Scientist: The target is a STAS domain-containing protein from Acidobacteriota, possibly one domain of it: MILQFTKRQIEPGMTSLEIRGSIHCGPECARLERQVEELIGISETRVILDMAGVTHMDSAAIGSLVRCLVKLKKAGGGLRMACAQPMVDYCLKITKLDKMLPNYGSVGEAAMGFSAAGTAQA

The starting nanobody, numbered sequentially along its chain, is: QVQLVESGGGLVQAGGSLRLSCAASGFISSGSATGWYRQAPGKEREFVAAISSRDGRTYYADSVKGRFTISRDNAKNTVYLQMNSLKPEDTAVYYCAVATPESSSDPRYKFYWGQGTQVTVSS

Modelled complex:
């Protein structure tokens, strides 16, 4: 399946990024990172990755998620992940990144409390 | 589409307890989450707690863990916030919120908010 992205704003500053396909090394990772950079460029710095349609992901893609998280935090926001399939969830657990990027059960759950936690940095 | 009505706020002494209720009407998606935010005068609105419509998983802000409990009565379509060991710092307007898809044919999520209920904790 060709990798597809759909951006849907939830509220000002918060956007879900729906991903469909397999995320492998090289071009797919670059496209994902570009999507996040575009969102930062329009001040959409709280990003929820809707992972329901992601069927496979390798270690390079995990690195891209971490780079996106770091960039979003530097921009005053963050990255959350929702609906990751067991393969992706397992990859995060074995790399010990599941605490940095918890797998929320739905986009709605990921949206709750996804604000500057009362002490946001400008 | 979704309407939220809060109740249960009031004045209470420090160390006391209150239970807030949020009755919802309209569409409830399995992909939604319902929760509580609060806003004290001069401060930004902050997250308090949420509960999943899908499986009842709960989420809490660090400042309320161990003191507050969120729960849901599916039969009444009502979410509760049990607030124990209240502190003056908990004084705020408490808002019920739901994050849910706008419709079954539109997967866009939106926040819906109640009118708020005042909680005042005196020292």

How does it sit?

Colleague: Structures and outcomes here are all computed, not measured. Binder A33, Y37, F47 and A50 surround target M112. In CDR2, S52 and Y59 hydrogen-bond to target E109, and R54 forms a salt bridge with it. CDR3 lies across the target's strand around I10 and its helix around G108. Each round is compared with the template, the best design so far.

Scientist: First comes F to L at position 111 in CDR3, where the ring rests against target I10, E11, M14, A111 and M112. Would that be a step backward?

Colleague: No, the prediction is more like standing still, so the template stays. Leucine only grazes target I10, E11 and M112, and the contacts don't explain why that costs so little.

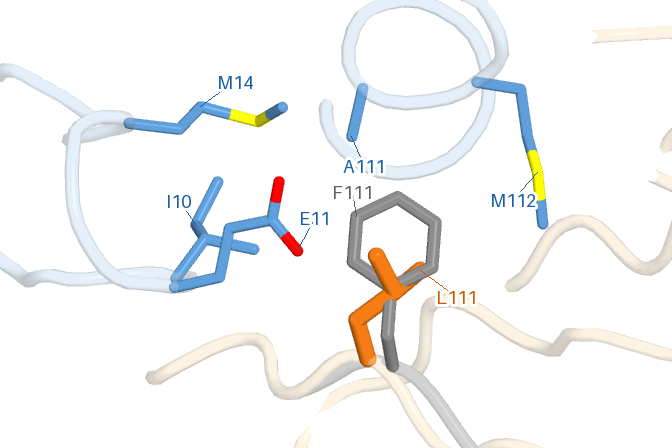
F to L at binder position 111 beside target I10, E11, M14, A111 and M112, with the old side chain gray, the new one orange and the target blue. Here and below, any dashes link polar atoms that lie close in one sampled model; the discussion ignores those that don't recur across predictions.

Scientist: Next are G to Y at position 35 in CDR1 and P to T at 107 in CDR3. The glycine brushes target M112, and the proline meets target R8. Would ordering this give me a better binder?

Colleague: No, a far worse one is predicted, with no reliable placement. Tyrosine may crowd target M112, or losing proline may loosen the loop.

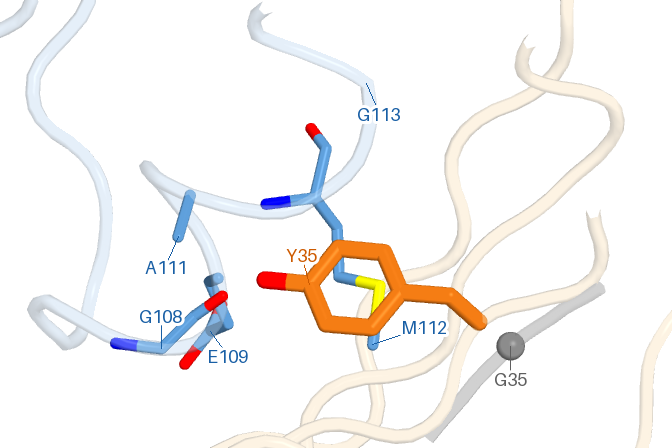
G to Y at position 35, overlaid on the template's pose near target M112 and G113.

Scientist: Would S to Y at position 52, replacing the serine bonded to target E109, change the binding?

Colleague: Predicted strength is essentially no different, and the template stays. The pose changes, though: tyrosine hydrogen-bonds to the backbone of target P86 and leans on target Y90. This therefore doesn't show that it fits the original site.

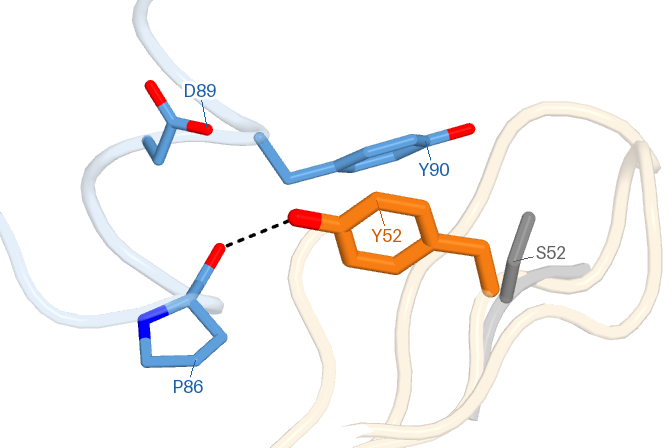
S to Y at position 52 near target P86, D89 and Y90, with the template overlaid on the variant's pose.

Scientist: Binder Y109 in CDR3 covers target I10, V107 and G108. Is Y to Q there harmful or helpful?

Colleague: Roughly neutral in the prediction, and it isn't kept. Glutamine still reaches target I10 and V107, which may be enough, although binder G31 loses its backbone hydrogen bond to target S106.

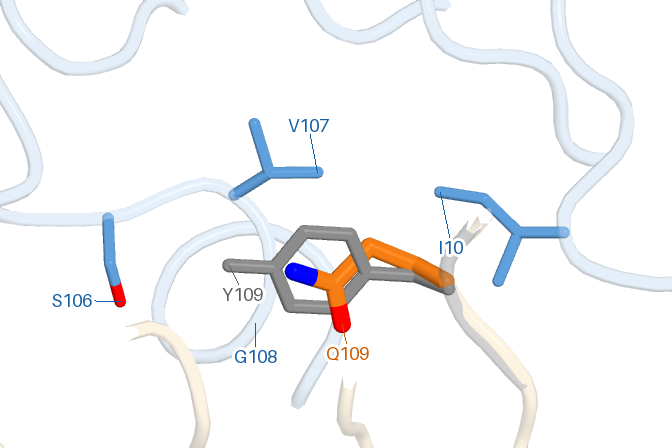
Y to Q at position 109 near target I10, V107 and G108.

Scientist: Take R to A at position 57 with Y to L at 59, in CDR2. The arginine skims target N103 and E109, while the tyrosine lies against target Y104 and bonds to E109. Is that a step backward?

Colleague: Yes, predicted binding worsens greatly, and no convincing complex emerges. Losing a hydrogen-bond donor and a positive charge near the glutamate could explain it, but their shares can't be separated.

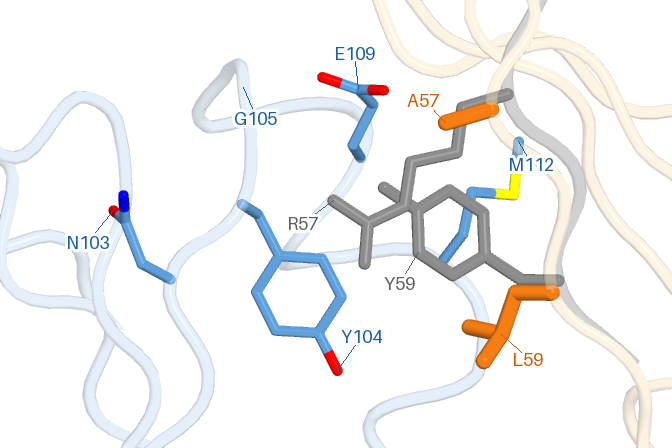
R to A at position 57 and Y to L at 59 near target N103, Y104 and E109.

Scientist: What about A to S at position 33 in CDR1, with R to S at 54? The alanine touches target E109 and M112. The arginine pairs with E109 and bonds to the target's G105 backbone. Would I get a better binder?

Colleague: No, a far worse one is expected, with no dependable pose. Serine cannot replace the salt bridge, and a hydroxyl at 33 may suit the target's methionine poorly. Either could be responsible.

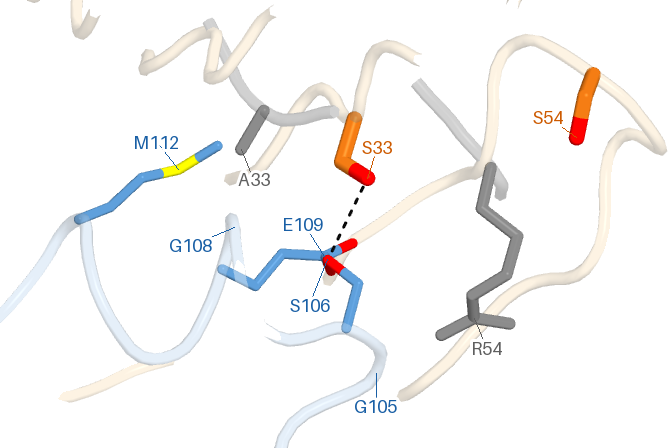
A to S at position 33 and R to S at 54 near target G105, E109 and M112.

Scientist: Binder A99 in CDR3 sits against target G108. Would A to V bind any differently?

Colleague: Yes, more strongly by prediction, and this becomes the template. Valine reaches target A111 and M112 as well as G108, while binder F111 gives up its M112 contact. The two extra methyl groups probably fill nonpolar space against the helix.

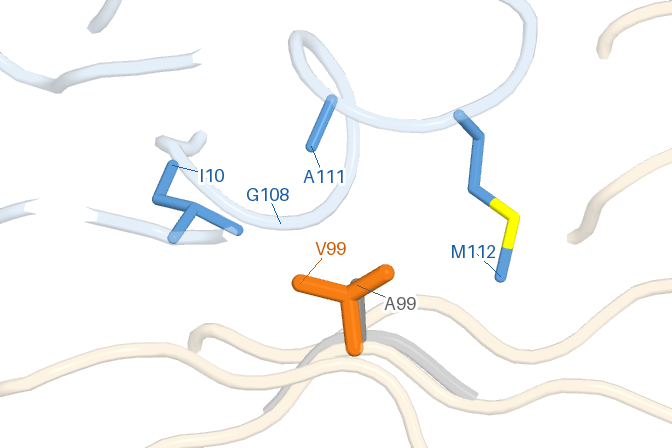
A to V at position 99 near target G108, A111 and M112.

Scientist: Is K to L at position 110 harmful or helpful? That CDR3 lysine only just reaches target I10.

Colleague: Harmful, the prediction says. Leucine merely brushes target Q9 and I10, so it seems to gain little packing in exchange for the charge. The contacts offer no clear cause.

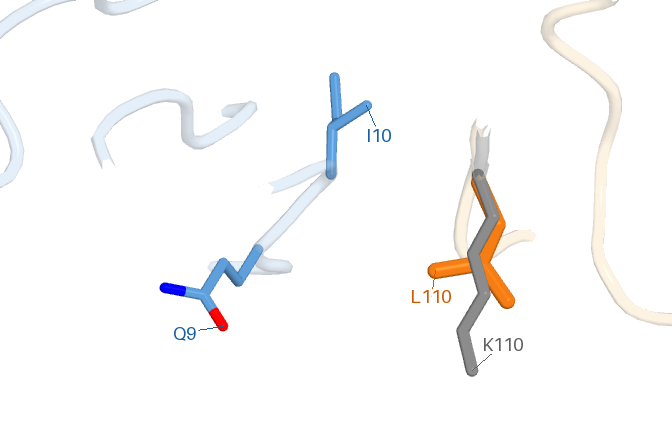
K to L at position 110 near target Q9 and I10.

Scientist: Suppose S to Q at position 52, facing target E109, comes with Y to R at 109, over target I10, V107 and G108. A step backward?

Colleague: Yes, a large predicted one, leaving the placement uncertain. Glutamine may be too long for serine's hydrogen bond, and arginine brings charge to a nonpolar patch. Neither is tested alone.

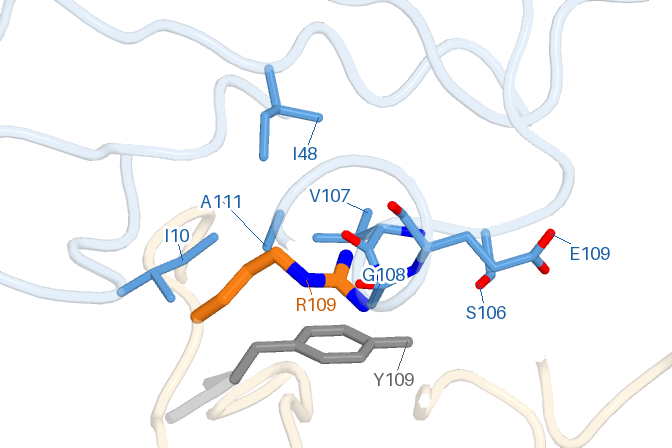
Y to R at position 109, overlaid on the template's pose near target I10, V107 and G108.

Scientist: Binder F111 now contacts target I10, E11, M14 and A111. Would ordering F to W give me a better binder?

Colleague: No, a worse one is predicted. Tryptophan bonds to the target's I10 backbone and touches I10, E11 and M112, but misses M14 and A111. Binder G31, V99 and P107 each lose a contact, suggesting that the larger ring displaces the loops.

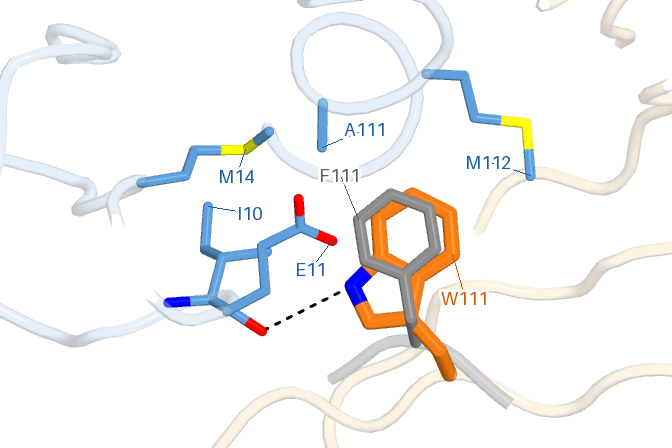
F to W at position 111 near target I10, E11, M14, A111 and M112.

Scientist: In CDR3, V to E at position 98 comes with R to T at 108. The valine grazes target M112, and the arginine lies against target R8. Would binding differ?

Colleague: Yes, it is predicted to be stronger, and both substitutions enter the template. The new residues keep those same contacts, and binder K110 gains a hydrogen bond to the target's Q9 backbone. Less positive charge near target R8 may help, but neither substitution can take the credit alone.

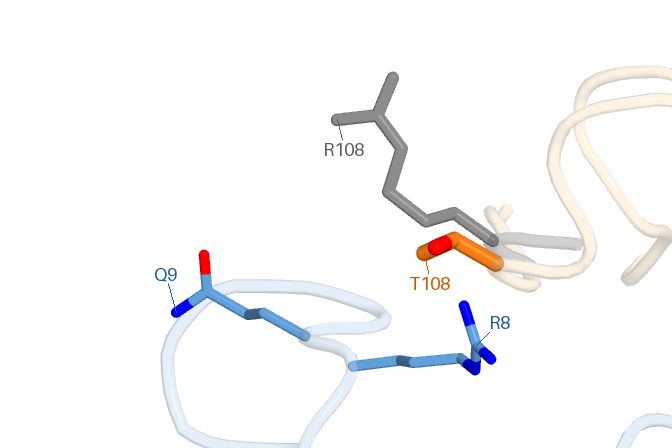
R to T at position 108 near target R8 and Q9.

Scientist: Is G to A at position 35, at the fringe of target M112, harmful or helpful?

Colleague: Harmful in the model. Alanine presses on M112, but binder Y37 loses its packing there, and binder A33 loses a contact with target G108. Even a methyl group seems to crowd this pocket.

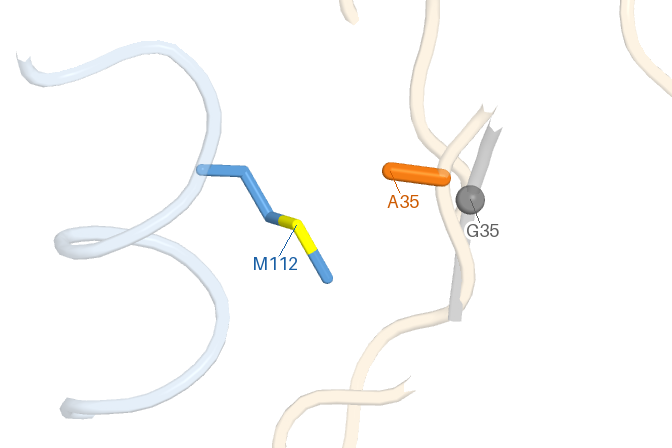
G to A at position 35 beside target M112.

Scientist: Consider D to S at position 106, a CDR3 residue with no lasting target contact, plus F to I at 111, against target I10, E11, M14 and A111. Is that a step backward?

Colleague: Yes, predicted binding worsens. Serine also makes no lasting contact, and isoleucine keeps only target I10 and E11. Its shorter reach is a plausible cause, though serine could affect the loop.

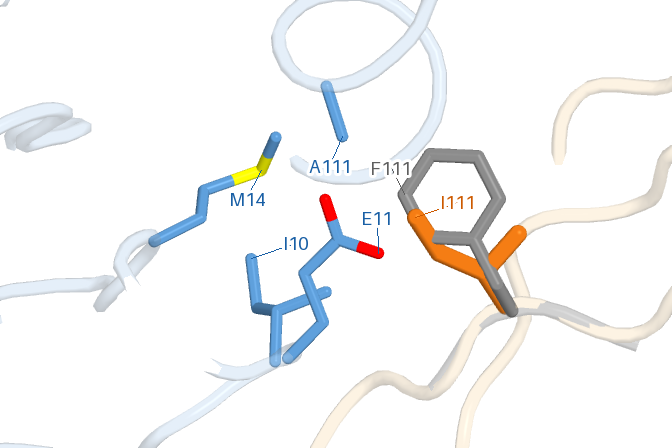
F to I at position 111 near target I10, E11, M14 and A111.

Scientist: And F to L at position 111 on the current template, where the ring has those same four partners? Would that give a better binder?

Colleague: No, a worse one is predicted. Leucine barely reaches target I10 and E11, probably leaving the patch underfilled. It was neutral on the starting design, so a substitution's effect can depend on the rest of the binder.

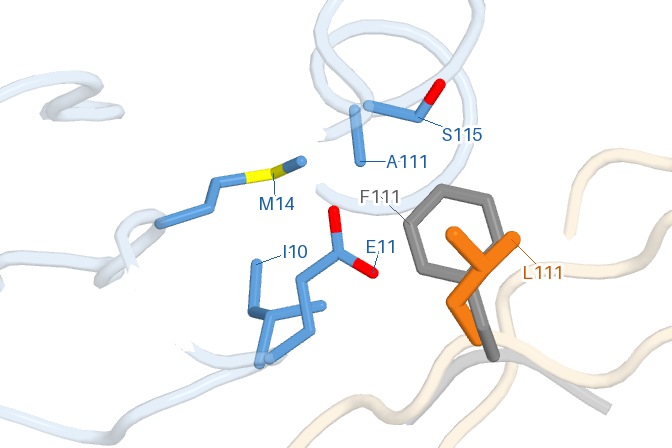
F to L at position 111 near target I10, E11, M14 and A111.

Scientist: Would A to W at position 33 with G to M at 35 bind differently? The alanine meets target G108, E109 and M112, and the glycine lightly touches M112.

Colleague: Yes, far more weakly by prediction, with no trustworthy pose. Both add bulk facing the target's helix, probably more than it can accommodate.

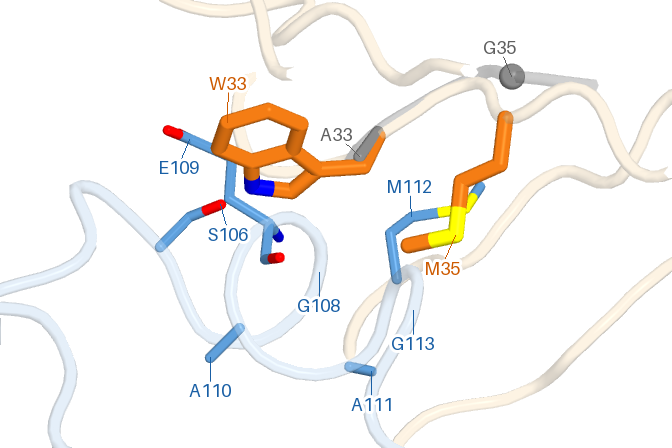
A to W at position 33 and G to M at 35, overlaid on the template's pose near target G108, E109 and M112.

Scientist: Is S to D at position 30 harmful or helpful? That CDR1 serine has no persistent target contact.

Colleague: Neither; it is predicted to be roughly neutral, and the template stays. Aspartate also stays clear of the target, which probably explains why.

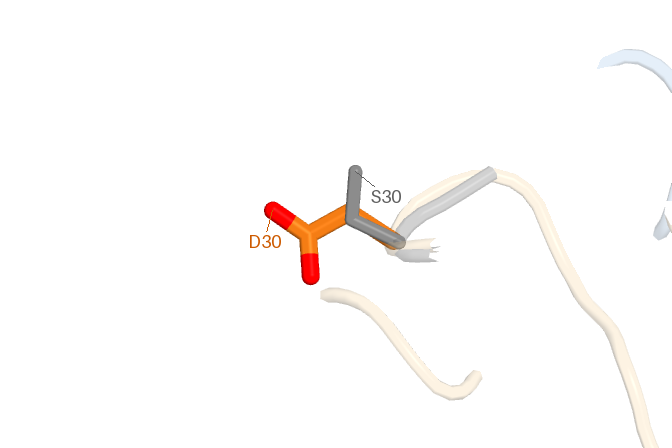
S to D at position 30, with no target residue close enough to draw.

Scientist: Which design comes out best overall?

Colleague: The one carrying V to E at position 98, A to V at 99 and R to T at 108. It is predicted to bind far better than the start, with a confidently modelled interface: QVQLVESGGGLVQAGGSLRLSCAASGFISSGSATGWYRQAPGKEREFVAAISSRDGRTYYADSVKGRFTISRDNAKNTVYLQMNSLKPEDTAVYYCAEVTPESSSDPTYKFYWGQGTQVTVSS

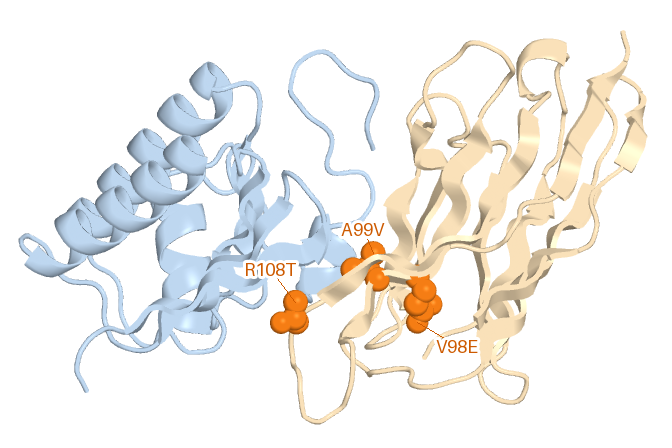
The final complex, with the target pale blue, the binder pale orange and the side chains that differ from the start as orange spheres.

Scientist: So what does this target want from a binder?

Colleague: The predictions favor a snug nonpolar pocket for target M112, built from binder A33, Y37, F47, A50 and V99, with glycine leaving room at 35. Around target E109, they favor keeping the hydrogen-bond donors S52 and Y59 and the positive R54, though that evidence comes mostly from paired substitutions.

Along the target's strand, they favor phenylalanine at binder position 111, lysine at 110, and threonine at 108 together with glutamate at 98. Binder position 109 tolerates glutamine in the starting design, and position 30 accepts aspartate. They argue against adding bulk at 35, stripping polar partners from target E109, and replacing binder F111 with either a larger ring or a smaller aliphatic side chain.